The target is a DUF4412 domain-containing protein from Cytophagales.

Target sequence: MKNVIRLTFVAVVMLLAYSAKSQEFVTPSNVFSHQKDAFITLTDGTELVCKVDKIKRKKGLIKSIRVEVDGVERDLMPSEVSFMYLPPNALDNMMKVTEFVNKANQWSNEKLNRDLLNQGLAYFEQTEVQIKKKKTMTMLMQLLNPSFSGGVKVYHDPFAKETASVGVGGFTLAGGIAKSYFVQKGDGPAEMFEKKKYNKNFEQFWSDCESVLNAEKKGWSNFNEHVFTYDQECIK

Starting binder sequence: SEEEKRRNEALLREMIRVHRDETALFTARAAAAIEAAGGNPEDGDRDELNTSLQALIDFGKYIVALYEHIQRM

A model of the two together, with the target as the first chain:
């Protein structure tokens, strides 16, 4: 009797702990709906509710965004956009039904719109990105960890290769864990962050977080878990 | 199970419908871009069209993968 109650309690605690440890990066989006509303905040504080007509890219990075506001076209440069929420198209909606949703009870980045993100809109923000040792560039970058981005921000690398596949309906389709990101930790610019260097750089990168340094699993496939642990236990 | 197979078949039909509708939207946008440019869209417009086309190709592969999975059930 007492041993059965103990085993049941331990199993329940383990299930609860397992649920609390799992947070996923959102799947990056490259195409967006032209028919649903986008929400764009400009650097001057202007807020636009608009339709995205087209997104022009150069080398995978946003060069300009043409929107329609009340029937009038407007071209936006990345330097004019503080942040934006872009609506998924129907293809992305089908795929996102199987994606692990941002479920953290507390979001350490309080400026984000949880309602829009939980509807599947992709969040982009103006970000300084290290392009050379002494040179940064301002870009609009998609944030992949919105619910746990208070200390470490993980941005999509549009040229990243992938490692594993994502399943739909109980089978594996395609996609997987990206082999690189642009990552911002602290006050510096976002920098290229690669799978092939992660094991070597693990202790240095996480030197201010004993919880991550003591993780049982320290591989690249656990990078999302490391970022989550940092956000929960080591910011401030 | 028979219930799981029915769910996957319903999902497959919906994926095919969405893929068809998005392909039609893409075709119309591509035709308009080509006409507006007089036959050769600029690099930024070509890149957007290619990105959209690649998304359609990938989704088609997902449809085939789901179909093949259903056949093995």
């Amino acid at each position: 009797m007492k041993n059965v109650i103990r085993l049941t309690f331990v199993a329940v605690v383990m299930l609860l702990a397992y649920s609390a440890k799992s947070q996923e990066f959102v799947t990056p989006s490259n195409v967006f709906s032209h028919q649903k509303d986008a929400f764009i905040t400009l650097t001057d504080g202007t807020e636009l509710v608009c339709k995205v007509d087209k997104i022009k890219r150069k080398k995978g990075l946003i060069k300009s965004i043409r929107v329609e506001v009340d029937g009038v076209e407007r071209d936006l440069m990345p330097s004019e956009v503080s942040f934006m929420y872009l609506p998924p198209n129907a293809l992305d909606n089908m795929m996102k039904v199987t994606e692990f949703v941002n479920k953290a009870n507390q979001w350490s980045n309080e400026k984000l719109n949880r309602d829009l993100l939980n509807q599947g809109l992709a969040y982009f923000e103006q970000t300084e990105v290290q392009i050379k040792k002494k040179k940064t560039m301002t870009m609009l970058m998609q944030l992949l960890n919105p619910s746990f981005s208070g200390g470490v921000k993980v941005y999509h690398d549009p040229f990243a290769k992938e490692t594993a596949s994502v399943g739909v309906g109980g089978f594996t389709l395609a996609g997987g864990i990206a082999k690189s990101y642009f990552v911002q930790k602290g006050d510096g610019p976002a920098e290229m962050f690669e799978k092939k260097k992660y094991n070597k750089n693990f202790e240095q990168f996480w030197s201010d977080c004993e919880s991550v340094l003591n993780a049982e699993k320290k591989g690249w496939s656990n990078f999302n878990e490391h970022v989550f642990t940092y956000d929960q236990e080591c910011i401030k | 199970s028979e219930e799981e197979k029915r769910r996957n078949e319903a999902l497959l039909r919906e994926m095919i419908r969405v893929h068809r509708d998005e392909t039609a939207l893409f075709t119309a946008r591509a035709a308009a871009a080509i006409e507006a440019a007089g036959g050769n869209p600029e690099d930024g417009d070509r890149d957007e069209l290619n990105t959209s086309l690649q998304a359609l190709i990938d989704f088609g592969k997902y449809i085939v993968a789901l179909y093949e999975h259903i056949q093995r059930m």

All structures and binding outcomes here are computed predictions, and none has been tested by experiment.

The first design makes the replacement E4→F in the binder's first helix, and it is predicted to be neutral. Both side chains only graze the target's loop residue G169, so the aromatic ring apparently finds little to bury itself against. The starting binder remains the working design.

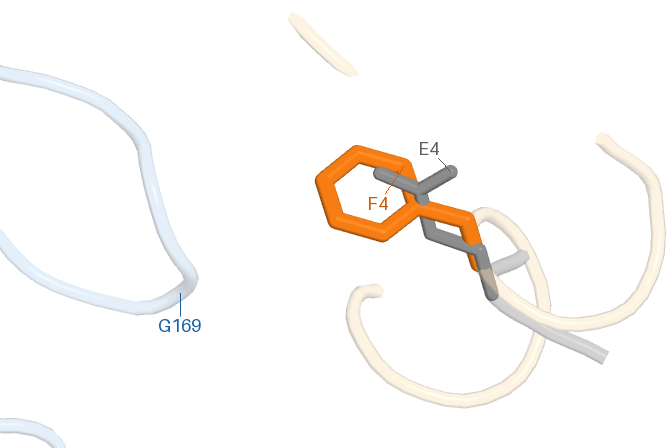
E4→F beside target G169, with the old side chain in gray, the new one in orange and the target in blue. Dashes in these pictures mark polar contacts in a single prediction; only those that persist from model to model count as bonds in the text.

With L25→H and R29→W, both in the first helix, predicted binding is weaker. The binder's R29 lies against target H34 and hydrogen-bonds to it and to the backbone of target D53. Tryptophan keeps the packing but loses the hydrogen bonds, while binder position 25 stays marginal with either residue. The lost bonds are a plausible cause, though the pair cannot be separated, and both replacements are dropped.

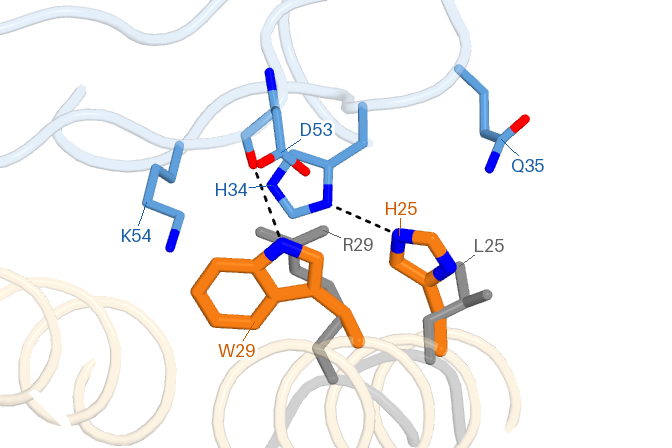
R29→W and L25→H, with target H34, Q35, D53 and K54.

Pairing L25→E with A55→P, in the second helix, is predicted to be deleterious. Binder position 25 merely trades a light touch on target Q35 for one on H34, and proline rests on target V31 as alanine did. The contacts do not explain the result, although proline lacks the backbone hydrogen donor a helix needs and may strain it. Neither is kept.

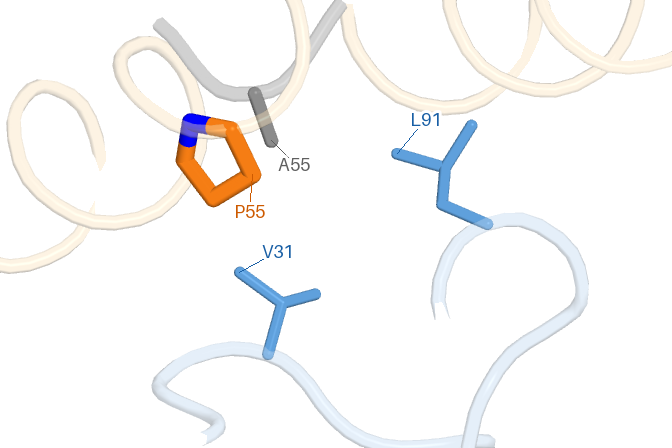
A55→P, with target V31 and L91.

Next come E48→D and S52→Q in the second helix, and predicted binding is stronger. The binder's E48 packs on target K54 and hydrogen-bonds to the backbone of I55. The shorter aspartate packs on both and forms a salt bridge with R57, on the same lysine-rich target strand. Meanwhile, glutamine reaches farther than serine, settling against target V31 and hydrogen-bonding to H34. Either could supply the gain, and both enter the working design.

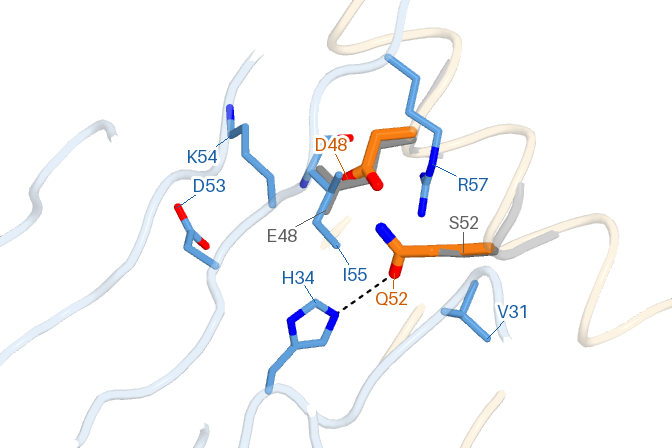
E48→D and S52→Q, with target V31, H34, D53, K54, I55 and R57.

F59→I, in the second helix, weakens predicted binding. Isoleucine meets the same hydrophobic residues as phenylalanine, L91, M94 and M95 on a target helix, but the smaller, branched side chain probably fills this space less well. The binder's L11 and E14 also lose their packing on target V168 and M94, and new contacts with target K56 and R57 evidently do not compensate. Phenylalanine stays.

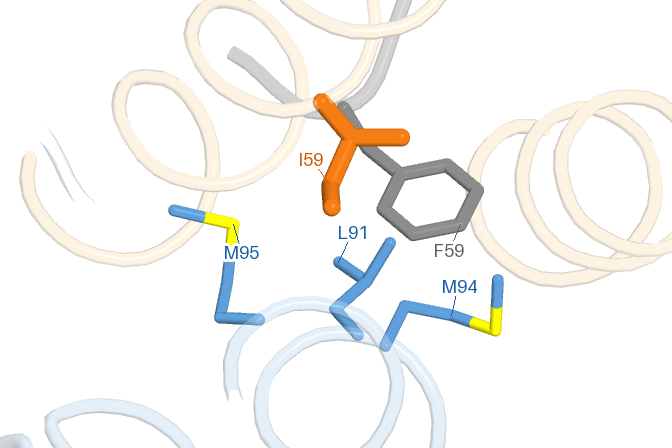
F59→I, with target L91, M94 and M95.

When E22→K is combined with F59→L, predicted binding is much weaker. The complex cannot be modelled reliably, so only the old contacts offer clues. The binder's E22, in the first helix, lies on target A90 and L91, next to the patch covered by binder F59. Reversing a charge and removing the ring may together unsettle this region. The working design is unchanged.

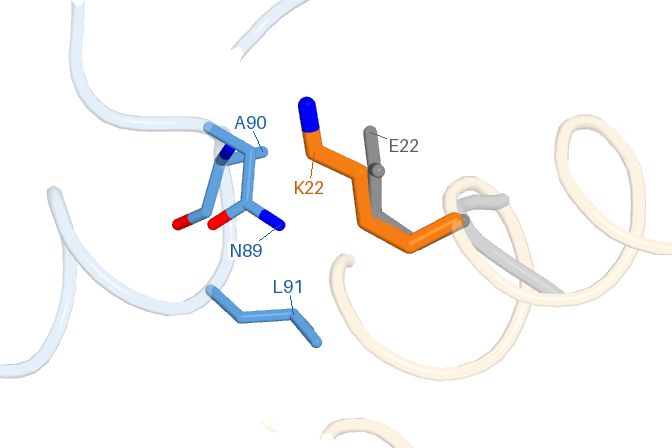
E22→K laid onto the earlier design's pose, with target N89, A90 and L91.

The combination of V18→Y, R29→K and D47→S is predicted to be strongly deleterious, and the binder's placement is uncertain. In the working design, binder V18 sits against target A90, L91 and M94, where tyrosine may be too bulky. Binder R29 now also forms a salt bridge with target D53, and lysine would keep the charge but offer fewer hydrogen donors. Binder D47 only brushes target R57. No single replacement can be blamed, and all are discarded.

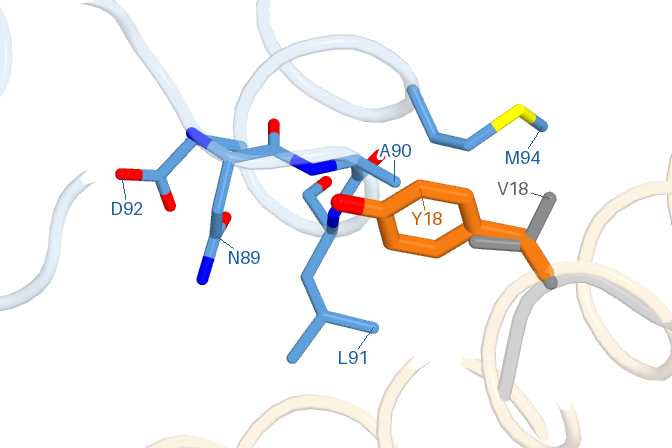
V18→Y laid onto the earlier design's pose, with target N89, A90, L91, D92 and M94.

Predicted binding is far weaker with H19→M, R29→L and Y62→I, again without a dependable model of the complex. The binder's H19 has little contact to lose, just skimming target L91. Leucine, however, cannot make the polar bonds of binder R29, and isoleucine is unlikely to span target M95, V166, L173 and A174 as the ring of binder Y62 does. These are possible causes only, and the design is set aside.

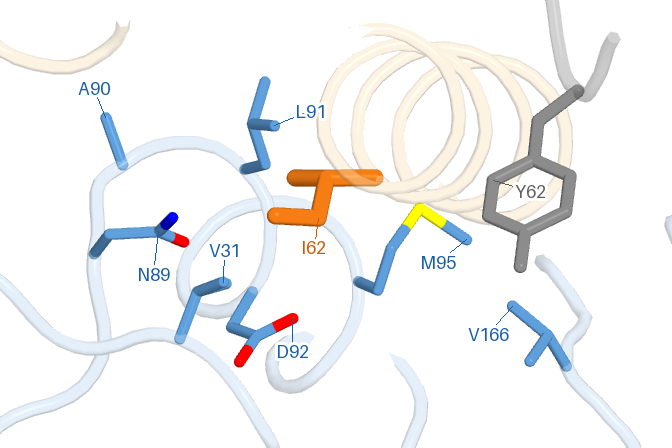
Y62→I laid onto the earlier design's pose, with target V31, N89, A90, L91, D92, M95 and V166.

D47→E, in the second helix, is predicted to be beneficial. Where aspartate scarcely reaches target R57, glutamate lies along R57, K58 and K59 and hydrogen-bonds to the backbone of the target's loop at K59 and G60. The charge is the same, so the extra methylene probably matters by bringing the carboxylate within range. Nearby, binder E42 regains a salt bridge with target K56 as binder D45 switches from bridging that lysine to packing on it, and binder G44 gains a backbone hydrogen bond with target R57. E47 joins the working design.

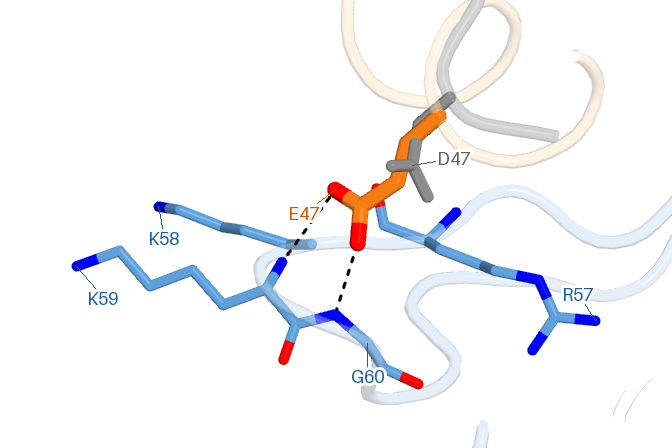
D47→E, with target R57, K58, K59 and G60.

Making G44→E, T51→V and L56→I together in the second helix strengthens predicted binding. Glutamate preserves the glycine's backbone bond with target R57, packs on R57 and K63, and forms a salt bridge with K63, which suits this positively charged surface. Valine keeps the threonine's packing on target R57 and adds N30. Isoleucine, by contrast, makes less contact with target L91 than leucine did, and binder D48 loses its hydrogen bond to the backbone of target I55. The new salt bridge is an appealing explanation but is not tested alone. All three are carried forward.

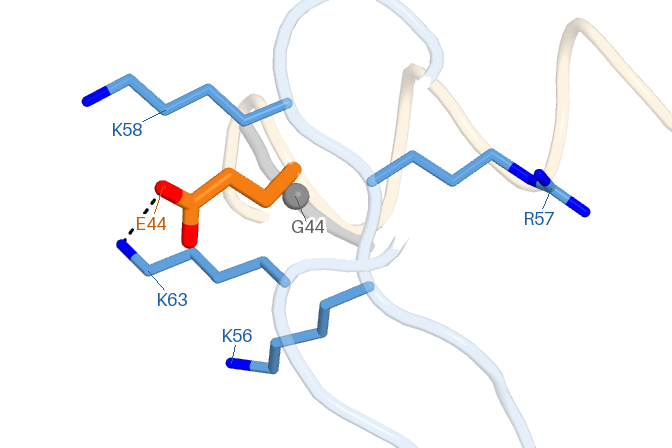
G44→E, with target K56, R57, K58 and K63.

In the loop between the binder's helices, E42→S leaves predicted binding weaker. Short, uncharged serine loses the salt bridge with target K56 and makes no lasting contact in its place. Binder E44 also loses its backbone bond with target R57, and binder D48 its packing there, suggesting that E42 helps hold the whole segment against the strand. The glutamate is retained.

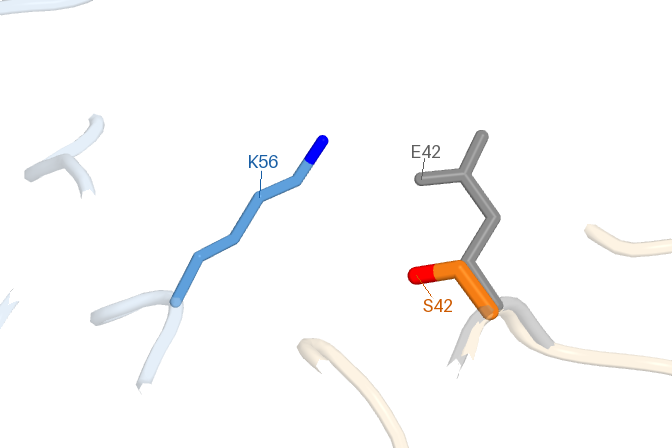
E42→S, with target K56.

A design carrying E42→D, E44→M and A65→R is predicted to bind much more weakly. Binder positions 42 and 44 both lose steady contact with the target: aspartate may be too short to reach K56, and methionine has no charge to pair with K63. Binder E47 also gives up part of its hold on the target's loop. Farther along the second helix, the new arginine packs on target L173 and hydrogen-bonds to its backbone, and binder E22 engages target N89, but these gains seem too small to offset the losses. None of the replacements is adopted.

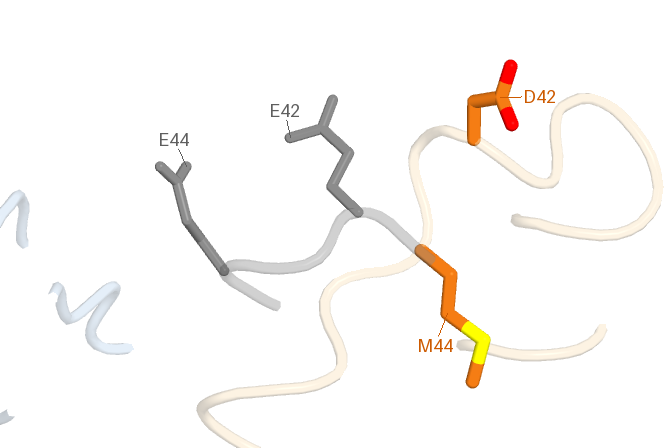
E44→M and E42→D, with the old binder laid onto the new pose and no target residue close enough to draw.

On its own, E47→W is predicted to be highly deleterious. Tryptophan packs on target R57 and G60 but loses the glutamate's hydrogen bonds to the backbone of K59 and G60. The binder's E44, D48 and V51 all lose contacts with target R57 as well. The site appears to need a slender hydrogen-bond acceptor with enough reach, and the bulky ring may push its neighbours away. The working design keeps E47.

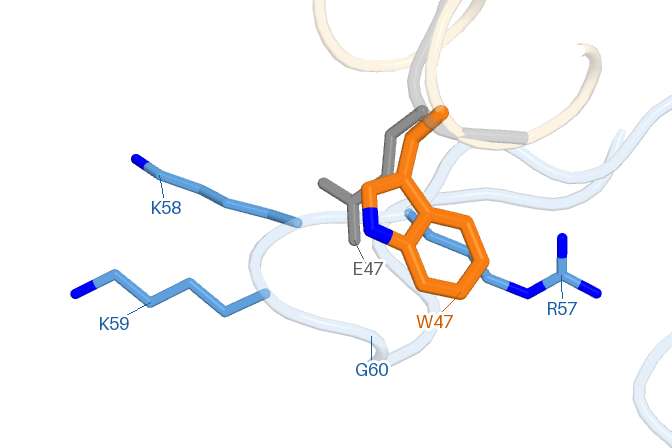
E47→W, with target R57, K58, K59 and G60.

Combining R29→T, E47→W and F59→V makes predicted binding far weaker, and no trustworthy binding geometry emerges. The tryptophan is already costly alone. Threonine is probably too short and lacks the charge to replace the arginine at target H34 and D53, while valine offers target L91 and M95 even less surface than isoleucine did. Their individual costs are unknown, and the set is dropped.

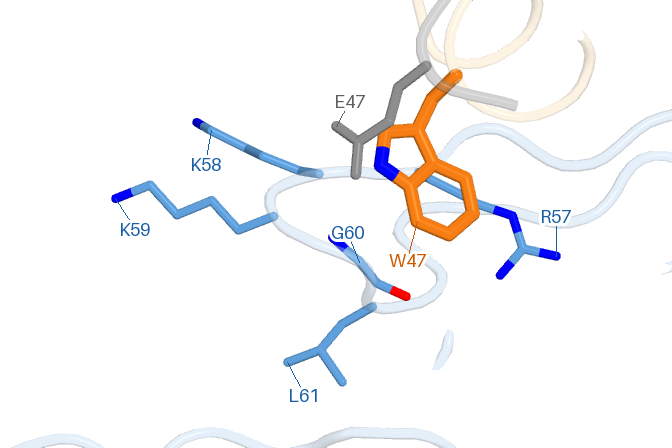
E47→W laid onto the earlier design's pose, with target R57, K58, K59, G60 and L61.

With E44→L and L66→H, both in the second helix, predicted binding is again much weaker. Leucine loses the glutamate's contacts with target R57 and K63, as methionine did, and histidine loses the light contact of binder L66 with target V168 and L173. The binder shifts position, its E42 and D45 letting go of target K56 and its L11 leaving target V168. A hydrophobic residue at binder position 44 may suit the charged strand poorly, though neither leucine nor methionine is tried alone. Both replacements are discarded.

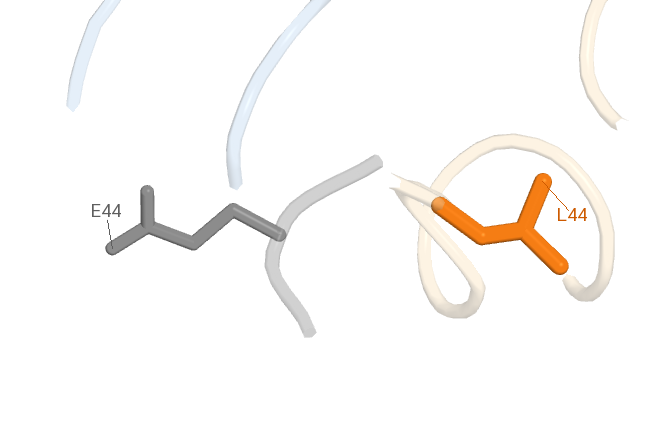
E44→L, with the old binder laid onto the new pose and no target residue close enough to draw.

The best design overall carries G44→E, D47→E, E48→D, T51→V, S52→Q and L56→I. Its modelled interface is confident, and its predicted binding is much stronger than that of the starting binder.

Final binder sequence: SEEEKRRNEALLREMIRVHRDETALFTARAAAAIEAAGGNPEDEDREDLNVQLQAIIDFGKYIVALYEHIQRM

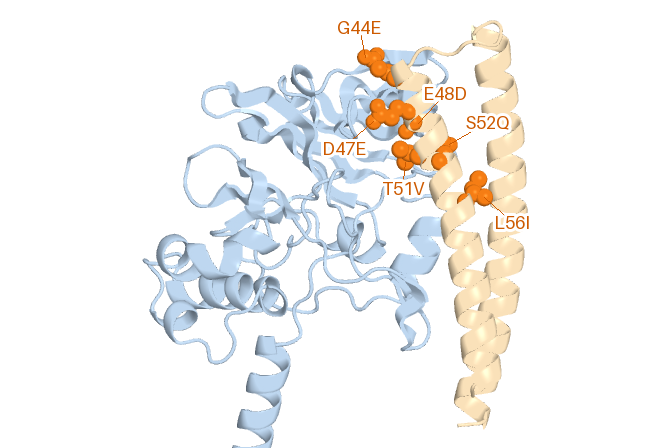
The final complex, with the target in pale blue, the binder in pale orange and the side chains that differ from the start as orange spheres.

For this target, the predictions favor an acidic binder surface facing the basic stretch from K54 to K63. The binder's E42, E44, D45 and D48 pair with its lysines and arginine, while E47 reaches the loop backbone. Length matters as well as charge: glutamate is preferred over aspartate at binder position 47, and the clearest single-replacement evidence supports glutamate there and at 42. Beside this region, the favored design keeps binder R29 bonded to target H34 and D53, with binder V51 and Q52 resting on target N30 and V31.

The predictions also favor covering the target's hydrophobic surface with aromatic residues, namely binder F59 on target L91 and M95, and binder Y62 on target M95, V166, L173 and A174. The binder's L11, E14, M15, V18, E22 and H69 complete this contact. The changes to avoid are serine at binder position 42, tryptophan at 47 and isoleucine in place of the ring at 59. Less certainly, since they occur only in combinations, the predictions disfavor hydrophobic residues at binder position 44, proline at 55, a bulky residue at 18 and the loss of R29 or Y62.